# Side-chain swaps in an antibody Fv against a Salinivibrio transcriptional regulator

The target is a transcriptional regulator from Salinivibrio, or possibly one domain of it: MNNSLNADEMRAELAADAFVAYVRLLSLHSSDKAQAIKEIAGCTGKSEVTVRGWQKRGVQGRDNAVVMCQFAQLRGFYFGIHMLMPTEKVVARYIDIERARLGYAA

The starting Fv, with its heavy chain (HC) and light chain (LC) each numbered sequentially: VH: EVQLVQSGAEVKKPGESLRISCKGSGYRFSMSETSWVRQMPGKGLEWMGRIFPGFDFINYSPSFQGHVTLSADKSISTAYLQWSSLKASDTAIYYCARTRFRGEYYIDSWGQGTLVTVSS VL: DIQMTQSPSSLSASVGDRVTITCRASQSIGNDLNWYQQKPGKAPKLLIYAADNLQSGVPSRFSGRLSGTDFTLTISSLQPEDFATYYCQQANSKYDTFGQGTKVEIK

A model of the two together, with the target as the first chain:
Amino acid sequence: MNNSLNADEMRAELAADAFVAYVRLLSLHSSDKAQAIKEIAGCTGKSEVTVRGWQKRGVQGRDNAVVMCQFAQLRGFYFGIHMLMPTEKVVARYIDIERARLGYAA
Amino acid sequence: EVQLVQSGAEVKKPGESLRISCKGSGYRFSMSETSWVRQMPGKGLEWMGRIFPGFDFINYSPSFQGHVTLSADKSISTAYLQWSSLKASDTAIYYCARTRFRGEYYIDSWGQGTLVTVSS
Amino acid sequence: DIQMTQSPSSLSASVGDRVTITCRASQSIGNDLNWYQQKPGKAPKLLIYAADNLQSGVPSRFSGRLSGTDFTLTISSLQPEDFATYYCQQANSKYDTFGQGTKVEIK
């Protein structure tokens, strides 16, 4: 818990959350999660194993994130690059929020 | 710990408006899916719709489309279920629920329910 | 839309009995089927997710199984606290669907 206040760890958690949300939204527009993973693998050119790994670390590589944002638009939902690859400002905001929840000074 | 706390019971007359709330804590509300489920007296569970606040994504059950409005305020981690004009048939318990979607899709946490009574 | 047909609608059983509740999906949903327990006056509680995964804190007498589009919830040895209504729920499509519910009454 205390180590989760690290900026790199927070960025990874936010990116992973965003990727999992992307898979959910895509699965709501396709038949299921397995199909959503296949579609992401298809549009990024990565293996399904690699794509499943992003559930823990978030999307790896800006080119993959760009393609995923474009694919989302084709499927009728919006994802911004900043959601898949959190900015320093976003990470800092969530560190402040987590400190308040844990009782640290803001 | 994930918790969903709903607003208190309501007694209303037909034609009145109402908004009930569901405050989530212990998770990233904007990156989570909140569903609303109706349970009419003596009846089963009916899924009404979901909201995914971080993406302004809402989808309604066809049975509830046009009859209720879902919304959320991300700044206070609160989802809302709203009627513009209540009917006696809206008398029910309304639950909010969080859908977990890491790995699988399931409701892992439920609010305590809000009883809405609509009668003359 | 995906319809979930749950049976039986009610049953009576004695403490210690094996109880089986069935849900059938109108089309393939993989393992995207969850089971919930609801006691009178309480919110539902998750028992089984993804057809056969026991939720943390749920007694091991509860188990799930799938075969094609048929899903079962089994209580291996019914206990007094298992008197409740049970619901299945599919999470495969953009419209979630609950079964009609099965009320389990103790004789």

All structures and outcomes here are computed predictions, not measurements, and real binding may differ.

## Step 1: HC F101M/LC N92K

The predicted grip of the HC F101M/LC N92K variant on the target tightens greatly, and it becomes the working design. In CDR-H3, M101 keeps the phenylalanine's packing on target A21 and R24 but gives up V20. In CDR-L3, N92 only grazes target D32, whereas the longer, positive K92 packs against it and forms a salt bridge. That charge pair is a plausible source of the gain, though neither swap is tested alone.

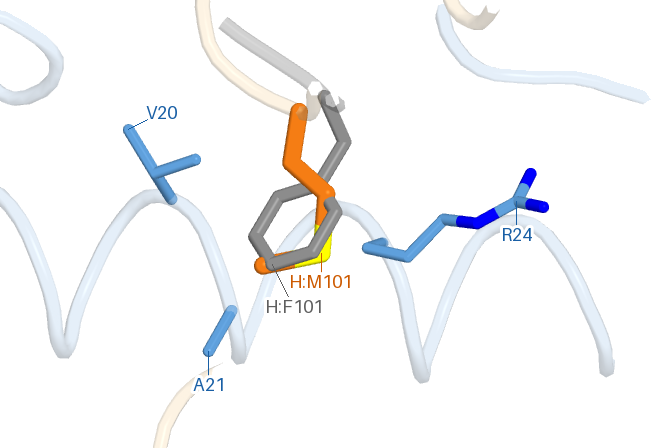
HC F101M beside target V20, A21 and R24, with the old side chain gray, the new one orange and target residues blue. The close-ups each come from a single predicted structure, whose polar contacts are dashed; the description keeps to bonds found in a majority of the models.

## Step 2: HC R28P

Built from the working design, HC R28P is predicted to be the weaker binder and is dropped. In CDR-H1, R28 forms salt bridges with target E13 and D17 and packs on E13, L14 and Y94. Proline, short and uncharged, just brushes D17. This acidic stretch of helix appears to want a long, positive partner.

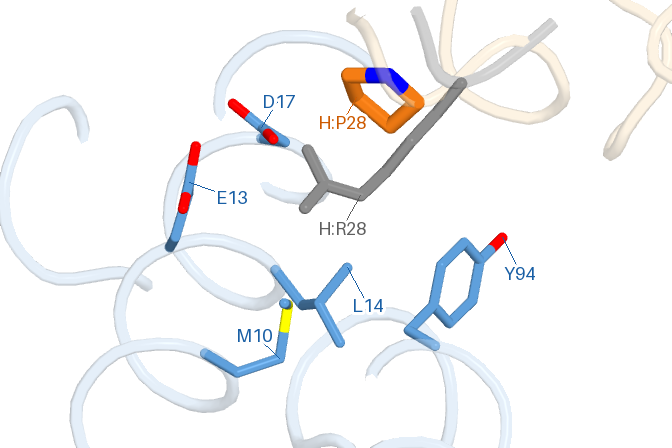
HC R28P with target M10, E13, L14, D17 and Y94.

## Step 3: HC R50P

With HC R50P in place, the modelled Fv engages the target far worse, so R50 stays. This CDR-H2 arginine packs on target L28, despite lying near the like charge of target R24. Proline makes no steady contact, although HC F52 picks up L28. Any relief from repulsion seems outweighed by lost packing, or by proline distorting the backbone.

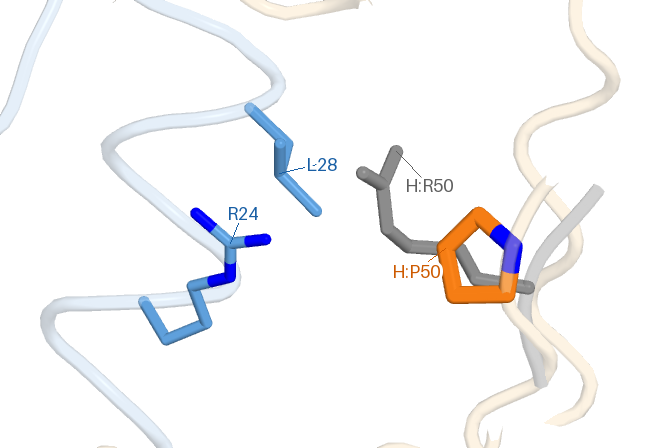
HC R50P with target R24 and L28.

## Step 4: HC Y105K

Applied to the working design, HC Y105K strongly disfavors predicted binding and is discarded. The CDR-H3 tyrosine packs on target R24 and K33. Lysine still touches R24 but loses K33 and brings its own positive charge close to R24. A neutral ring probably suits this basic patch better.

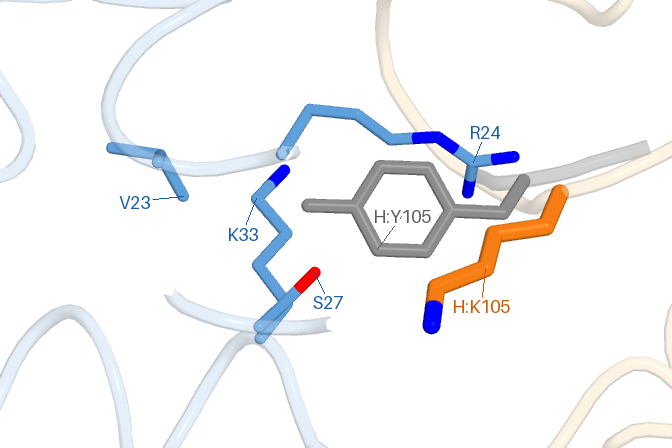
HC Y105K with target V23, R24, S27 and K33.

## Step 5: LC K94F

The computed grip of the LC K94F variant neither tightens nor loosens, and K94 is retained. The CDR-L3 lysine hardly reaches target L28, while phenylalanine packs on L28 and H29. Among other shifts, LC K92 loses its salt bridge to target D32 and gains a hydrogen bond to the S31 backbone. The gains and losses may cancel.

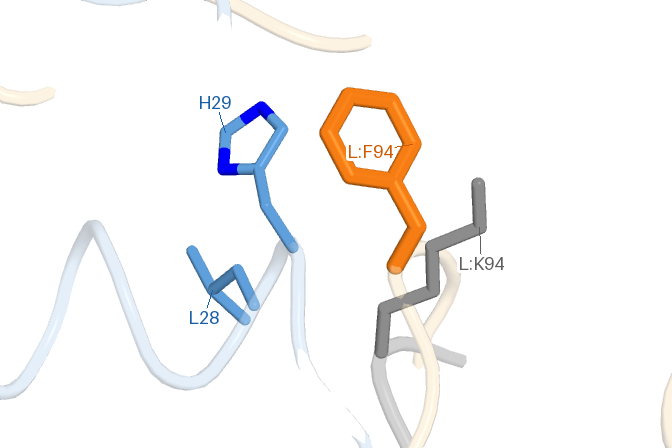
LC K94F with target L28 and H29.

## Step 6: HC R102P/G103I

The HC R102P/G103I variant is expected to be a much weaker binder than the working design, and it is set aside. In CDR-H3, P102 keeps the packing on target V20 but loses arginine's salt bridge to D17 and hydrogen bond to the Q55 backbone. I103, like glycine, bonds through its backbone to target K33. Proline and a branched residue side by side may restrict the loop, but their effects cannot be separated.

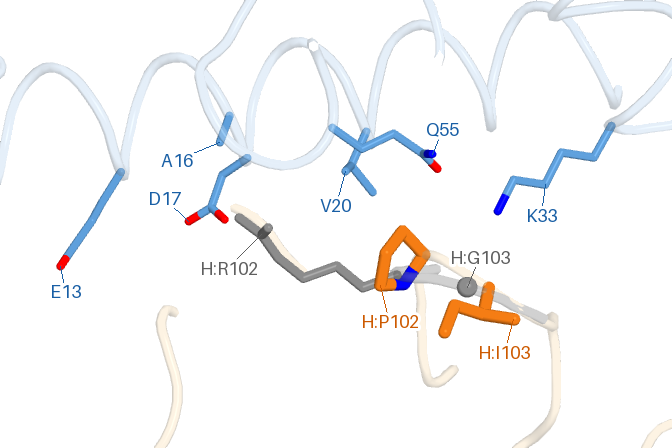
HC R102P/G103I with target E13, A16, D17, V20, K33 and Q55.

## Step 7: HC F57M/Y105F

With HC F57M/Y105F in place, predicted engagement is far worse, and neither swap is kept. In the working design, F57 of CDR-H2 packs on target L25, L28 and H29, and Y105 on R24 and K33. The swaps remove a ring from the first site and a hydroxyl from the second. The variant cannot be placed reliably on the target, so its contacts offer no explanation.

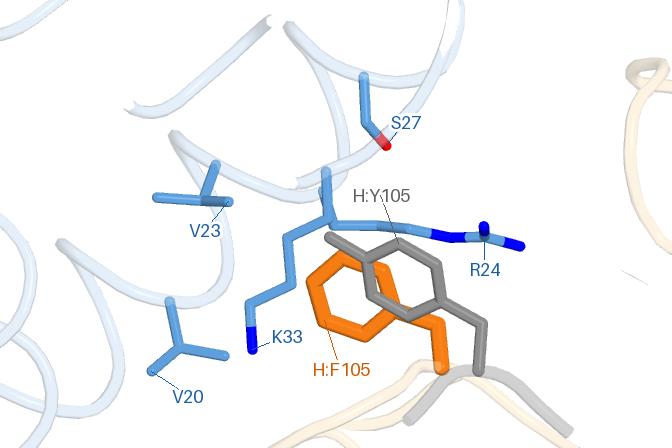
HC Y105F with target V20, V23, R24, S27 and K33.

## Step 8: HC G103R/Y105F

HC G103R/Y105F is predicted to disfavor binding sharply, leaving the working design unchanged. R103 retains the backbone bond to target K33 and packs on Q55, but sits near the positive K56. F105 adds target V20 and V23 to the tyrosine's contacts, while HC M101 loses A21 and HC R102 loses V20. Charge repulsion, loss of glycine's flexibility or the missing hydroxyl could each contribute.

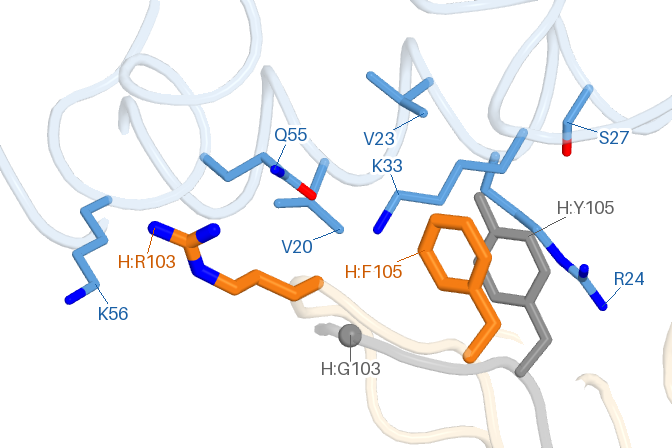
HC G103R/Y105F with target V20, V23, R24, S27, K33, Q55 and K56.

## Step 9: LC K92R

The modelled grip of the LC K92R variant is about the same, so lysine stays. Arginine preserves both the packing and the salt bridge with target D32, and adds a hydrogen bond to the S31 backbone. Either long, positive side chain seems to serve this acidic loop residue.

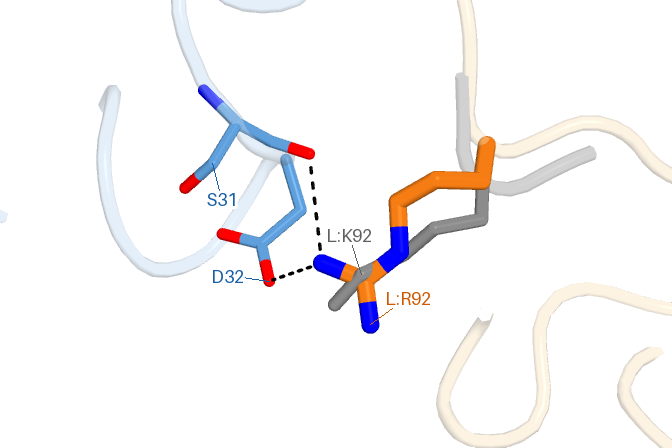
LC K92R with target S31 and D32.

## Step 10: HC R102K

Made from the working design, HC R102K is predicted to bind neither more nor less strongly, and it is not adopted. Lysine packs on target V20 but lacks arginine's salt bridge to D17 and hydrogen bond to the Q55 backbone. Those bonds appear to add little, perhaps because HC R28 also pairs with D17.

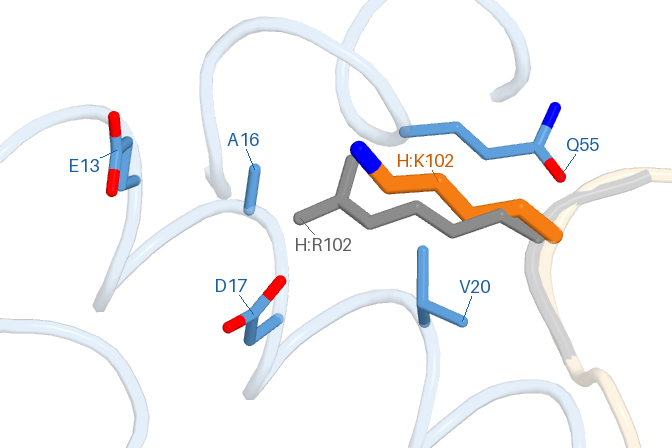
HC R102K with target E13, A16, D17, V20 and Q55.

## Step 11: HC E33T

With HC E33T in place, the target is expected to be engaged far worse, and E33 remains. This CDR-H1 glutamate forms a salt bridge with target R24, which the short, neutral threonine cannot replace. No dependable binding position emerges for the variant, so the lost charge pair is a likely but unconfirmed cause.

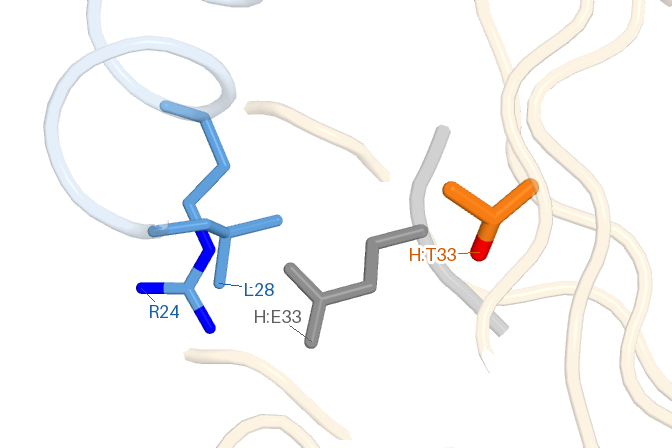
HC E33T with target R24 and L28.

## Step 12: HC R102S

Applied to the working design, HC R102S is roughly neutral for predicted binding and is not carried forward. Serine gives up arginine's bonds to target D17 and Q55 and only skims V20 and K33. Elsewhere, HC S30 gains a hydrogen bond to target Y94, and HC M31 packs on D17. Since both lysine and serine are tolerated, the loss in step 6 probably reflects the proline or isoleucine more than the missing arginine.

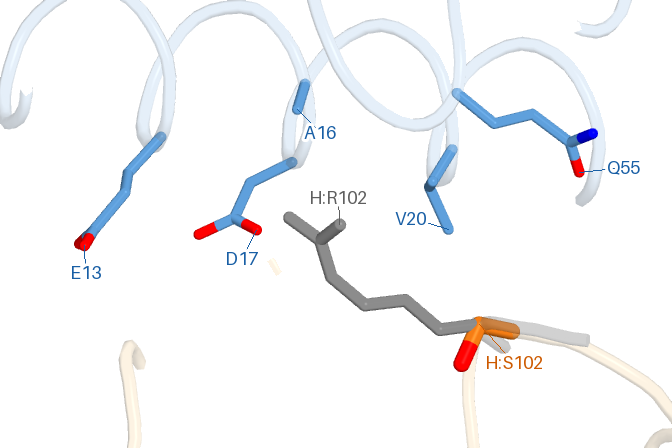
HC R102S with target E13, A16, D17, V20 and Q55.

## Step 13: HC R50Y/F52L

The predicted grip of the HC R50Y/F52L variant loosens greatly, and the pair is rejected. Y50 packs on target R24 in place of arginine's contact with L28. In the same CDR-H2 loop, F52 packs on target A21, R24 and L25, whereas L52 makes only glancing contact with A21 and L25. HC F55 also loses L25, and HC F57 loses H29. The loop seems to sit less snugly, though this step cannot show which swap is responsible.

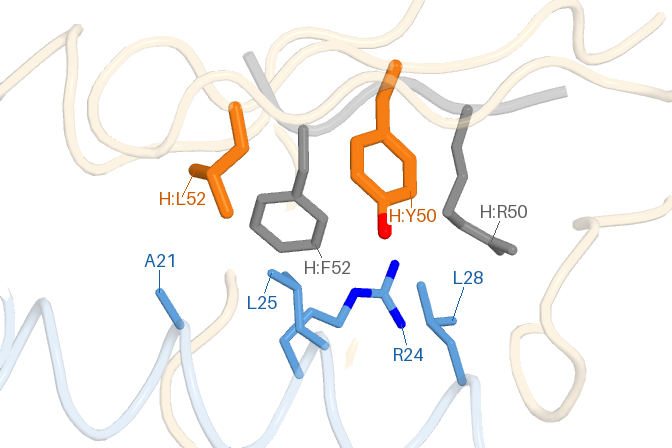
HC R50Y/F52L with target A21, R24, L25 and L28.

## Step 14: HC F57Y

The HC F57Y variant is predicted to be the stronger binder and becomes the new working design. Tyrosine keeps the packing on target L25 and H29, trades L28 for F77, and hydrogen-bonds to H29. The added hydroxyl plausibly helps by giving the histidine a polar partner while the ring stays packed. Contacts shift elsewhere too, with HC M31 gaining target L14 and D17 and HC F55 losing L25.

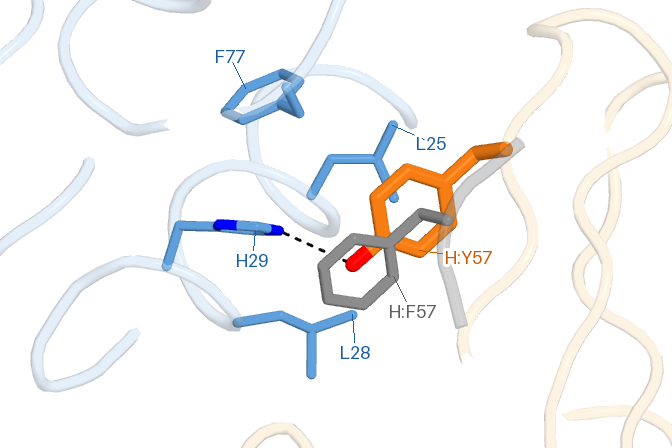
HC F57Y with target L25, L28, H29 and F77.

## Step 15: HC F55Y

With HC F55Y in place, the modelled target is engaged about as well as by the working design, so F55 stays. Both CDR-H2 rings pack on target A21, F79 and M83, but tyrosine loses A18. LC D32 also comes near the like charge of target D32. The hydroxyl finds no hydrogen-bond partner on this nonpolar patch, which may be why it adds nothing.

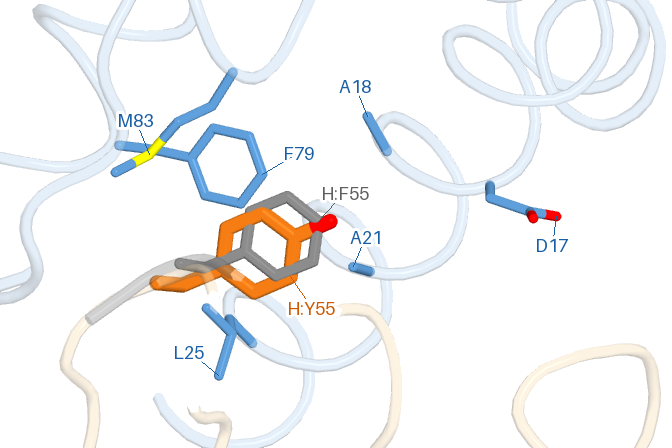
HC F55Y with target D17, A18, A21, L25, F79 and M83.

## Step 16: HC F52L

Applied to the working design, HC F52L favors predicted binding and is kept. Leucine holds on to target L25 but gives up the ring's packing on A21 and R24, while HC D56 gains contact with target M83. The contacts do not clearly explain the improvement. The result points to R50Y, or the combination, as the trouble in step 13, although Y57 is now present as well.

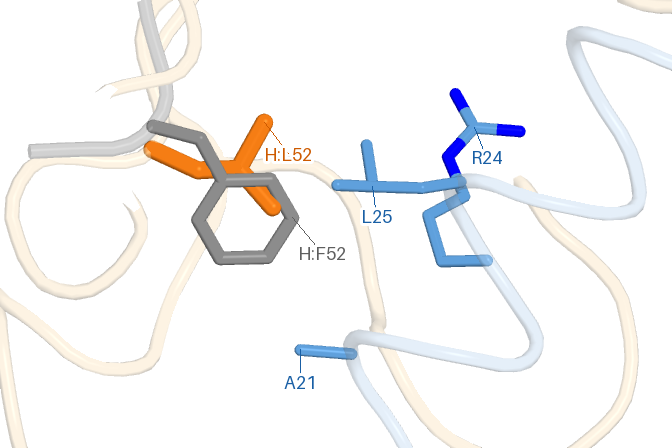
HC F52L with target A21, R24 and L25.

## The final design and what the target wants

The best design overall carries HC F52L/F57Y/F101M and LC N92K. It has a confidently modelled interface and is predicted to bind far better than the starting Fv.

Its sequence: VH: EVQLVQSGAEVKKPGESLRISCKGSGYRFSMSETSWVRQMPGKGLEWMGRILPGFDYINYSPSFQGHVTLSADKSISTAYLQWSSLKASDTAIYYCARTRMRGEYYIDSWGQGTLVTVSS VL: DIQMTQSPSSLSASVGDRVTITCRASQSIGNDLNWYQQKPGKAPKLLIYAADNLQSGVPSRFSGRLSGTDFTLTISSLQPEDFATYYCQQAKSKYDTFGQGTKVEIK

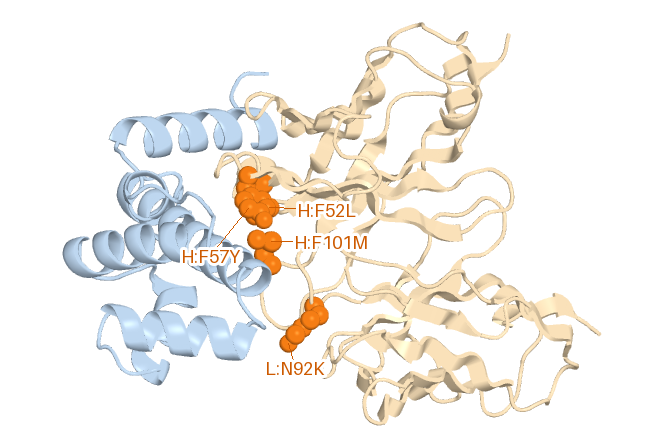
The whole final complex, with the target pale blue, the binder pale orange and the side chains that differ from the start as orange spheres.

The predictions favor opposite charges at three sites: arginine at HC 28 for target E13 and D17, glutamate at HC 33 for target R24, and lysine or arginine at LC 92 for target D32.

Between them, the favored designs cover the target's helical face with nonpolar side chains. HC M101 lies on A21 and R24, HC L52 on L25, and a ring at HC 55 on F79 and M83. Tyrosine is preferred at HC 57, where it can both pack and hydrogen-bond to target H29. HC R50, Y105 and G103 are best left alone, since every variant changing them fares far worse, though G103 is only ever changed alongside another residue. HC 102 accepts lysine or serine, and LC 94 accepts phenylalanine, without predicted gain.

The predictions argue against proline at HC 28 or 50, a positive charge at HC 105 beside target R24, and loss of the acid at HC 33. They also caution against judging a swap by added contacts alone: a larger side chain can touch more of the target with no expected benefit, and a smaller one can improve predicted binding.